The site on this DUF3781 domain-containing protein from the Terrabacteria group poses a mixed chemical problem. Two helical segments, a loop and a strand place charged side chains beside hydrophobic ones and among exposed backbone groups, so a binder must cover nonpolar surface without stranding a charge or a hydrogen-bonding group. The binder here is a 122-residue nanobody. All complexes described are computer models, and every binding outcome is a prediction drawn from them, not a measurement.

Target sequence: MKKLIENLDKLHTTELGKIRILRNLEIENTDVVGYCKTIIKDPLSTITEKGKNFYISKADITLTVNKHSYTIITAHKKK

Starting nanobody: QVQLQESGGGLVQAGGSLRLSCAKSGRGSYTLGMGWFRQAPGKEREFVAAIIWSGGDTNYADSVKGRFTILRDKGMNTAYLQMNSLEPEDTAVYYCAAKVWILSEGRSKLFWGQGTQVTVSS

The two are predicted to dock like this:
Amino acid sequence: MKKLIENLDKLHTTELGKIRILRNLEIENTDVVGYCKTIIKDPLSTITEKGKNFYISKADITLTVNKHSYTIITAHKKK
Amino acid sequence: QVQLQESGGGLVQAGGSLRLSCAKSGRGSYTLGMGWFRQAPGKEREFVAAIIWSGGDTNYADSVKGRFTILRDKGMNTAYLQMNSLEPEDTAVYYCAAKVWILSEGRSKLFWGQGTQVTVSS
């Protein structure tokens, strides 16, 4: 768990992952990974470790990050 | 269980300084970050400052930049808010907040202090 915060510099996703996250979050930010880092760092976000992933929630946004590779698997908004 | 001990508030004249403290205790937990929010009468609670525990990265509300400094002492598990050049508009109840990892639950939780009154007279 503490490893996520200590390893934010390893956070990454694929080019297809960037497109998917932009679409799912309905944003036009070109720094998708940076945007996700701001959510993880936010004092009001919550982090859960379950299975192979971390789940990070703030407001209506949830991020899924693989805990071994630090790959942002997906991000989405609740409707 | 996690507990936050706040101190350092009070009455001060405009231009003065105060230092708030917030100490976290509790077994089976690890501090991820700490910060302060404040709430003036008739207003919503607003963000003031926060610090990431491991790396020490800080973030401040625009209204306090250059006047307030957040610091941490990892050995004492304590955050400090140094408030300089205080103005009457800084009058509020200041709430310490801590984001803490709970080992047995595998998740983070946000804990709030009980609040400390800061009053800045002109």
């Amino acid at each position: 768990m503490k490893k996520l915060i200590e390893n934010l510099d390893k956070l990454h996703t694929t080019e297809l992952g960037k497109i998917r996250i932009l679409r799912n979050l309905e944003i036009e930010n070109t720094d998708v990974v940076g945007y996700c880092k701001t959510i993880i760092k936010d004092p009001l976000s919550t982090i859960t470790e379950k299975g192979k992933n971390f789940y990070i929630s703030k407001a209506d946004i949830t991020l899924t990050v693989n805990k071994h590779s630090y790959t942002i698997i997906t991000a989405h908004k609740k409707k | 269980q996690v507990q936050l001990q706040e101190s350092g508030g009070g009455l001060v004249q405009a231009g003065g300084s105060l230092r708030l403290s917030c100490a976290k205790s509790g077994r089976g937990s690890y501090t991820l970050g700490m910060g302060w929010f404040r709430q003036a009468p008739g207003k919503e609670r607003e963000f003031v400052a926060a610090i990431i525990w491991s790396g020490g990265d800080t973030n401040y509300a625009d209204s306090v930049k250059g006047r307030f400094t957040i610091l941490r002492d990892k050995g004492m598990n304590t955050a400090y808010l140094q408030m300089n050049s205080l103005e009457p508009e800084d009058t509020a109840v200041y709430y310490c907040a801590a984001k803490v990892w709970i080992l047995s639950e595998g998740r983070s939780k946000l804990f709030w202090g009980q609040g400390t009154q800061v009053t800045v007279s002109s």

Residues are numbered sequentially along each chain, without an antibody numbering scheme. In the starting model, CDR1 lies against the target's N-terminus, CDR2 meets target K41, and framework residues cover target P43 and L44. CDR3 reaches that same loop and runs along the strand from T46 to E49. All substitutions are in the nanobody, and each variant is built on and compared with the incumbent, the best design so far.

D57E, in CDR2, is predicted to improve binding. Both aspartate and glutamate form a salt bridge with target K41, at the end of a helix, and the extra methylene may let the carboxylate reach it with less strain. Elsewhere, nanobody L110 and W112 gain contact with target L44 while L32 loses target M1, so the benefit need not be entirely local. This variant becomes the incumbent.

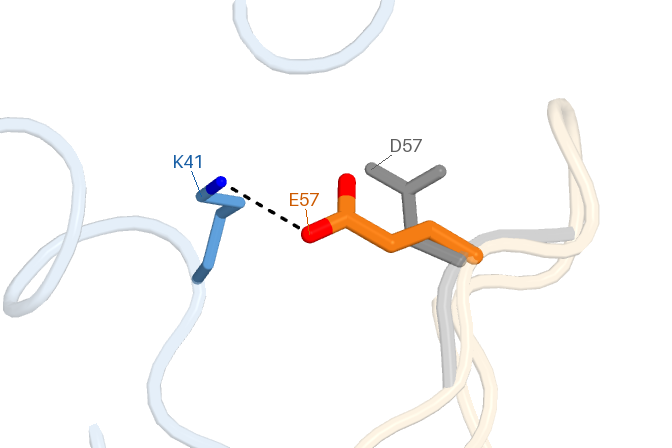
D57E beside target K41, with the old side chain in gray, the new one in orange and target residues in blue. Dashes in these pictures mark polar contacts in a single prediction; the text goes by what most predictions agree on, which may be fewer bonds.

G33I, in CDR1, is predicted to stabilize the complex. Glycine makes no steady target contact, whereas isoleucine packs against target K41 and P43, probably filling vacant space between the lysine's aliphatic stem and the proline ring. Nanobody F47 and A50 lose touch with P43, and S108 gains packing against target I47. The substitution is carried forward.

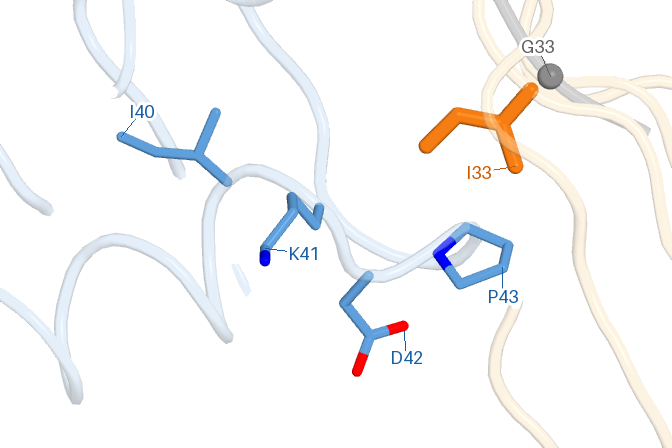
G33I with target residues I40 to P43.

W101S, in CDR3, is predicted to be tolerated, leaving binding about the same. Tryptophan lies against target M1, I47 and E49, and serine retains only M1. Meanwhile, nanobody A50 regains target P43, and R107 moves from target T48 to T46. These shifts may compensate, or the indole may contribute less than its size suggests. The incumbent keeps W101.

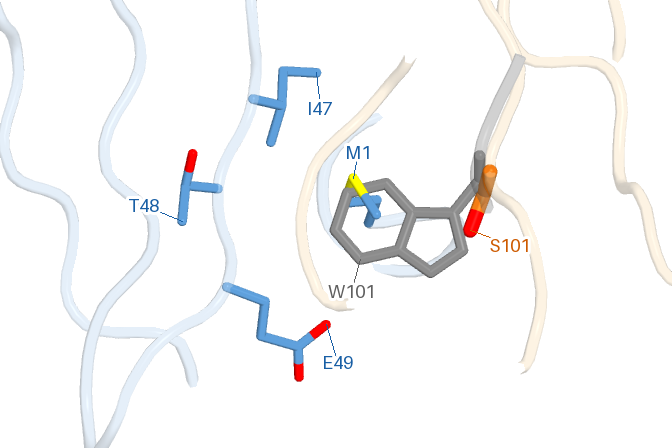
W101S with target M1, I47, T48 and E49.

L110D, in CDR3, is predicted to be severely damaging. Leucine packs against target L44 in the incumbent, but the aspartate variant cannot be placed reliably on the target. A likely cause is that the carboxylate gives up a hydrophobic contact and must shed water beside a nonpolar side chain. L110 stays.

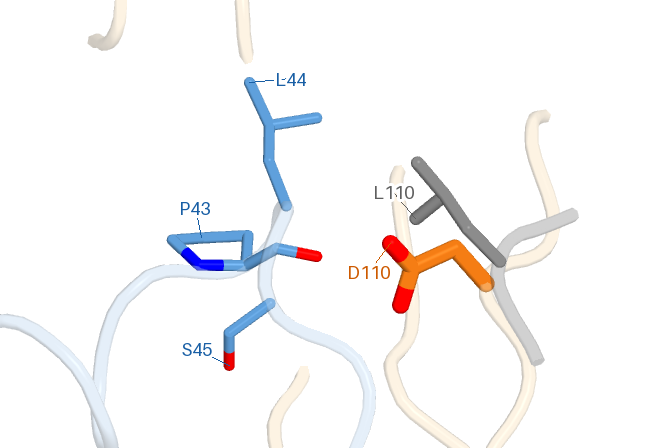
L110D with target P43, L44 and S45.

E57K is expected to give a much weaker binder. The salt bridge from CDR2 to target K41 is replaced by two positive charges in close proximity, and a new contact between nanobody Y30 and target K3 does not make up the difference. Together with D57E, this suggests that position 57 needs an acid. Glutamate is retained.

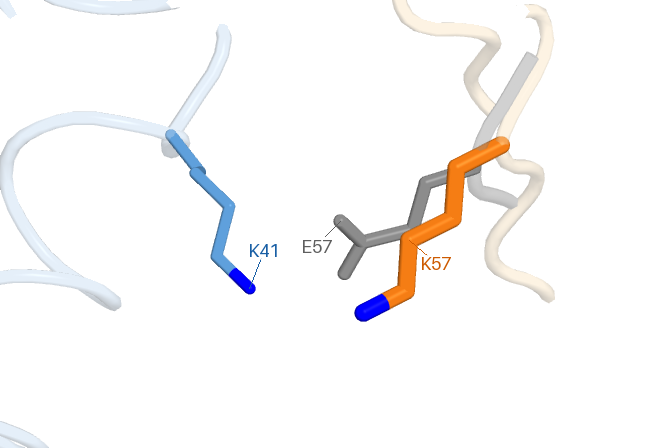
E57K beside target K41.

Y30S in CDR1, combined with L103Y and R107I in CDR3, is predicted to be advantageous. Position 30 gives up its packing against target K2, while position 103, previously without a steady contact, now grazes that lysine. At 107, arginine against target T48 gives way to isoleucine against T46. A β-branched residue could suit this stretch along the target strand, but no substitution can be credited individually. Nanobody K99 also loses its hydrogen bond to the backbone of target I40. All three substitutions enter the incumbent.

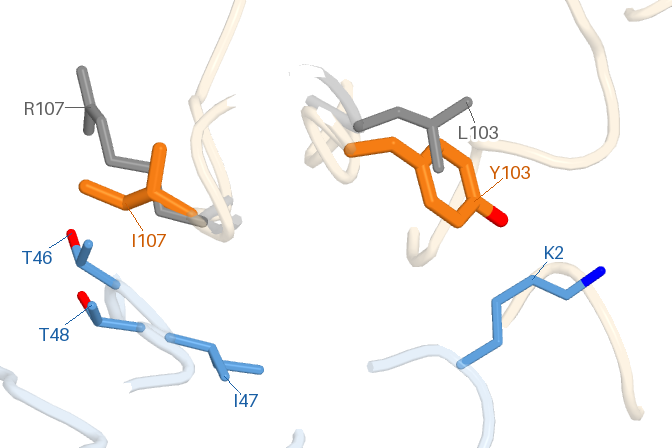
R107I and L103Y with target K2, T46, I47 and T48.

S54G in CDR2, with W101Y and I107V in CDR3, is predicted to destabilize the complex greatly. In the incumbent, S54 touches target E6, W101 spans target M1 and I47 to E49, and I107 rests on target T46. The variant has no dependable binding pose. Each replacement is smaller, so several losses of packing may add up, although the earlier tolerance of W101S argues against blaming size at 101 alone. None is adopted.

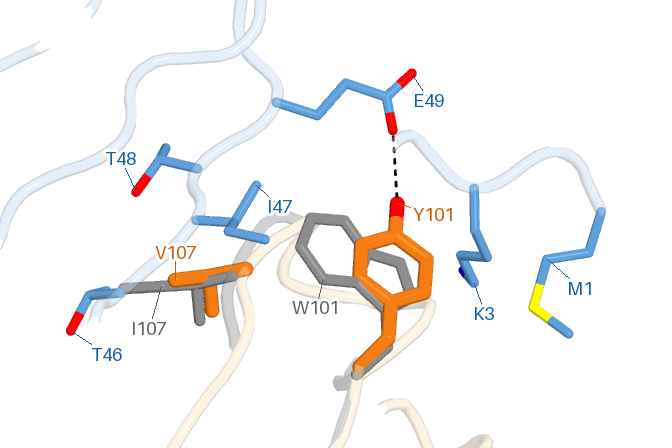
W101Y and I107V with target M1, K3 and T46 to E49.

The CDR3 combination Y103V, S108P and L110V is predicted to impair binding severely. Y103 only brushes target K2, and L110 now touches target P43 and L44 lightly. S108, however, packs against target I47 and hydrogen-bonds to its backbone through both main chain and hydroxyl. Modeling finds no convincing arrangement for the variant. Proline lacks both an amide hydrogen and a hydroxyl, making it a plausible cause, though its effect is not isolated. The incumbent stands.

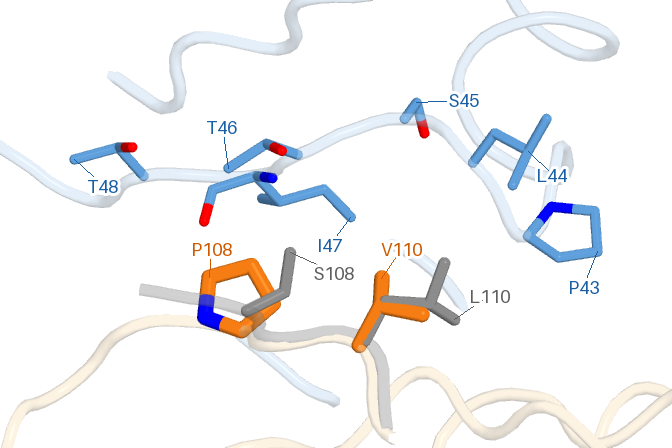
S108P and L110V, laid onto the incumbent's pose, with target residues P43 to T48.

I107L, in CDR3, is expected to yield a weaker binder. Isoleucine contacts target T46, whereas leucine contacts T48, and nanobody K99 recovers its hydrogen bond to the target I40 backbone. Because the two residues are isomers, the difference points to shape: branching at the β-carbon may better support an extended backbone and the fit against T46. Isoleucine remains.

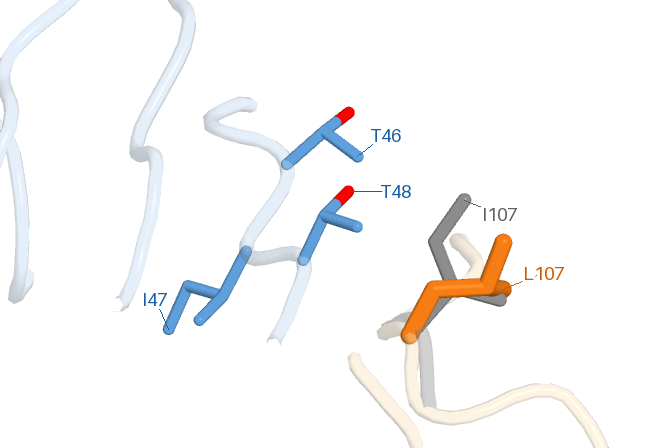
I107L with target T46, I47 and T48.

L32F and I33V in CDR1, together with K99N in CDR3, are predicted to be highly damaging. In the incumbent, L32 packs against target K2 and I5, and I33 against target K41 and P43. K99 lies against P43 and hydrogen-bonds to the backbone of target D42 and S45, as well as to the S45 side chain. No trustworthy pose emerges for the variant. Asparagine is probably too short to reproduce that network, but the two CDR1 changes may also contribute. The set is discarded.

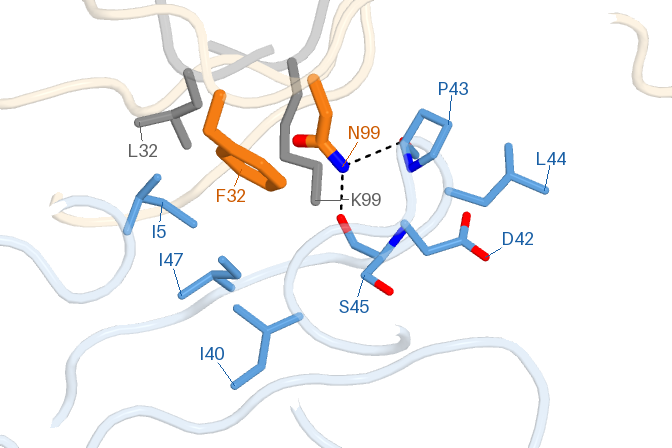
L32F and K99N with target I5, I40, D42 to S45 and I47.

L110I, in CDR3, is predicted to impair binding. Leucine's light contact with target P43 and L44 becomes firmer packing against L44 alone. Nanobody I107 gains target T48 as W101 loses it, and K99 regains the I40 hydrogen bond. These contacts do not readily explain the decline, and leucine is kept.

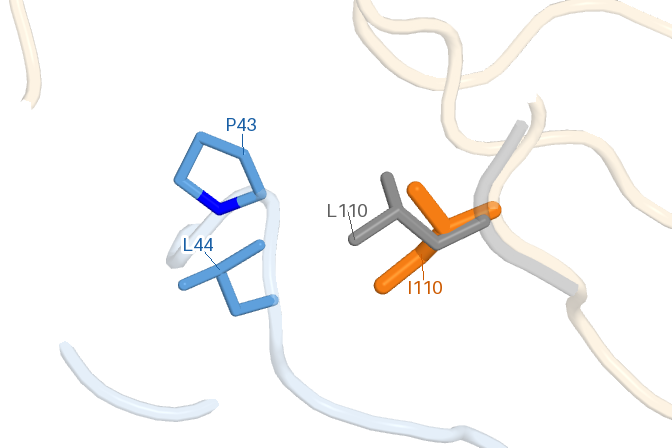
L110I with target P43 and L44.

S104R, in CDR3, is predicted to be neutral. Neither residue makes a steady contact with the target, which suggests that the added bulk and charge are accommodated in solvent. Nanobody W101 loses its contact with target M1 at no evident cost. The incumbent is unchanged.

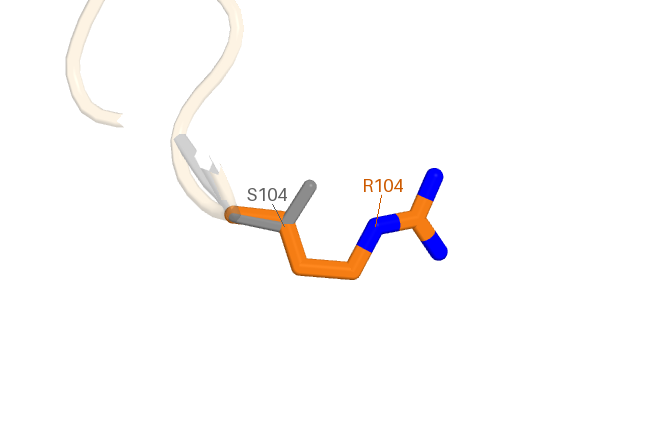
S104R, with no target residue close enough to be drawn.

L32R, in CDR1, is predicted to destabilize the complex severely. Leucine sits against K2 and I5 in the target's N-terminal helix, and with arginine the binding pose becomes uncertain. A guanidinium group would be poorly matched to the nonpolar I5 and could be repelled by K2. L32 is retained.

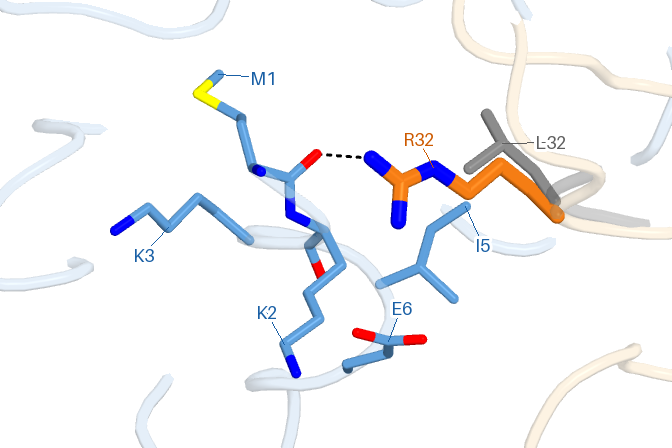
L32R with target M1, K2, K3, I5 and E6.

With I33T in CDR1, the nanobody is expected to be a far weaker binder. Threonine keeps the contact with target P43 but loses K41. Elsewhere, K99 regains the I40 hydrogen bond and W101 loses target T48. Threonine is β-branched like isoleucine but shorter and polar, so this result and G33I together suggest a need for enough hydrocarbon to span both K41 and P43. Isoleucine stays.

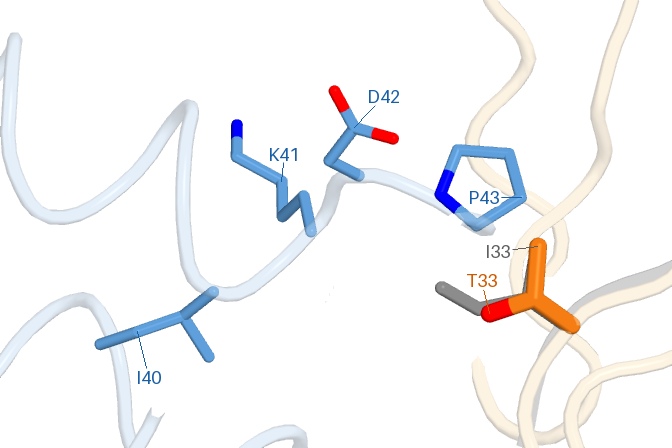
I33T with target residues I40 to P43.

S108Y, in CDR3, is predicted to cause a large loss of binding. Serine fits closely against target I47 and hydrogen-bonds to its backbone, whereas the tyrosine variant has no well-defined pose. Its hydroxyl lies too far out to replace serine's, and the ring probably crowds the paired backbones. The variant is set aside.

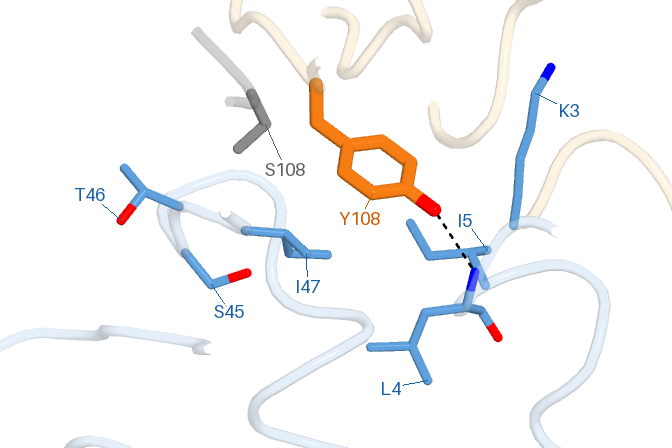
S108Y with target K3, L4, I5, S45, T46 and I47.

S108F is predicted to be severely damaging as well. The serine's hydrogen bonds and packing at target I47 again give way to a complex that cannot be modeled with confidence. Since the aromatic ring has this effect with or without a hydroxyl, excess bulk and loss of the short polar side chain are the likely shared causes. S108 remains.

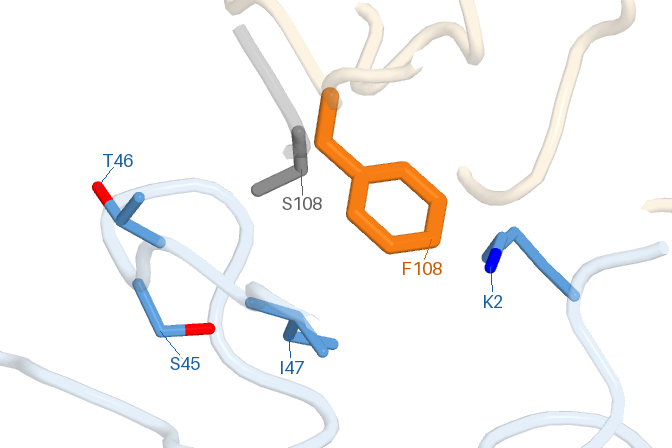
S108F with target K2, S45, T46 and I47.

L32F, S54D and Y103N, one in each CDR, are together predicted to impair binding. F32 keeps target I5 and exchanges K2 for K3 and I47, while N103 grazes target M1 instead of K2. D54 still touches target E6 but brings a negative charge close to it, and K99 recovers the I40 hydrogen bond. Repulsion at E6 is a reasonable but unproven explanation. The variant is not adopted, although it shows that F32 can be accommodated in a modeled complex.

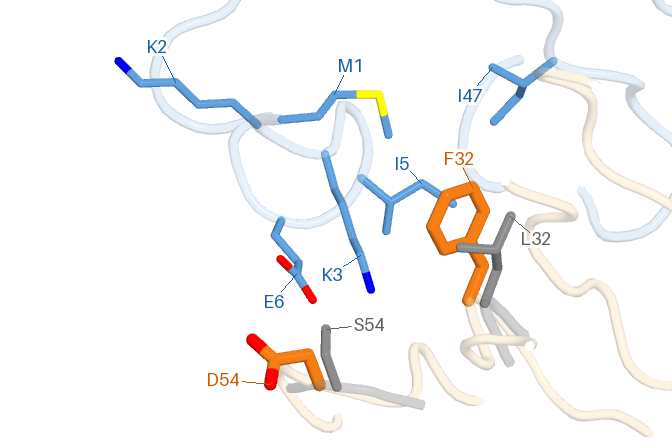
L32F and S54D with target M1, K2, K3, I5, E6 and I47.

K99F, in CDR3, is predicted to destabilize the complex strongly. Lysine donates hydrogen bonds to target D42 and S45 while lying against P43, and the phenylalanine variant has no credible bound arrangement. The ring cannot donate such bonds and would probably leave the loop's oxygens buried without partners. This single substitution supports the suspicion raised by the variant containing K99N. Lysine is kept.

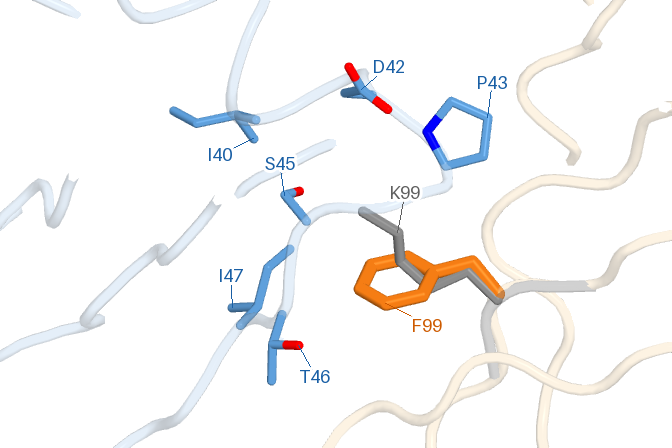
K99F, laid onto the incumbent's pose, with target I40, D42, P43, S45, T46 and I47.

I52L in CDR2, with Y103H and G106S in CDR3, is predicted to leave binding essentially unchanged. L52 packs against target K41 as isoleucine does, and H103 loses only a marginal contact with target K2. S106 preserves glycine's hydrogen bond to target E49, which joins the two backbones and needs no particular side chain. K99 regains the I40 hydrogen bond. With the main interactions conserved and no net gain, the incumbent stands.

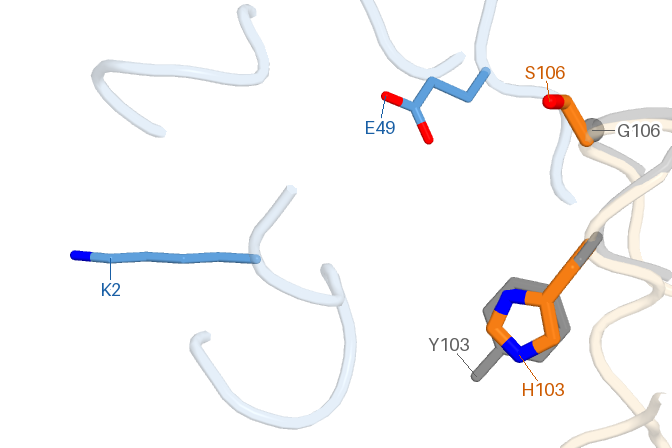
G106S and Y103H with target K2 and E49.

The best design overall carries Y30S, G33I, D57E, L103Y and R107I. It is expected to be a much stronger binder than the starting nanobody, and its interface is modeled with confidence.

Final nanobody: QVQLQESGGGLVQAGGSLRLSCAKSGRGSSTLIMGWFRQAPGKEREFVAAIIWSGGETNYADSVKGRFTILRDKGMNTAYLQMNSLEPEDTAVYYCAAKVWIYSEGISKLFWGQGTQVTVSS

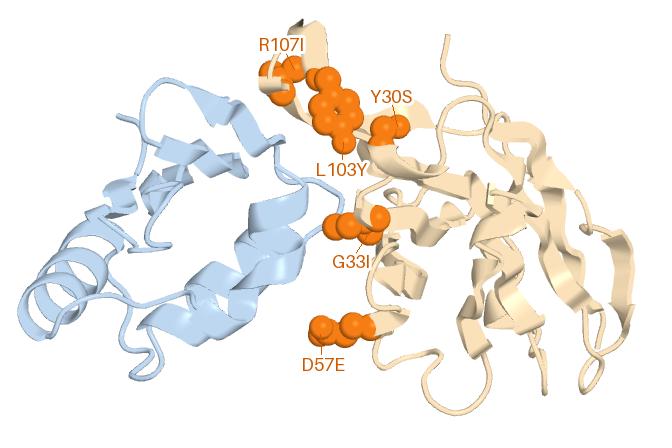
The final complex, with the target in pale blue, the nanobody in pale orange and side chains that differ from the start as orange spheres.

Against this target, the predictions favor a binder that meets the segment from K41 to S45 with both polar and nonpolar groups. Nanobody position 57 needs an acid for target K41, preferably glutamate, and position 33 needs a hydrophobic side chain such as isoleucine that reaches both K41 and P43. Lysine at 99 supplies hydrogen bonds to target D42 and S45, while its additional bond to I40 does not track with predicted improvement. Leucine is preferred at 110, beside target L44, which framework F37 and W112 also cover.

Along the target strand, the models favor backbone pairing from nanobody positions 106 and 108, with a small serine at 108 against I47 and isoleucine rather than leucine at 107 against T46. At the N-terminal helix, they favor leucine at 32 against target K2 and I5. Position 104 accepts arginine, 101 accepts serine, and 52, 103 and 106 tolerate the changes tested together. The features predicted to be most harmful are positive charge at 32 or 57, an acid at 110, a shorter polar residue at 33, and aromatic rings at 99 or 108. Proline at 108 and an acid at 54, near target E6, are also best avoided, though that evidence comes only from combined substitutions.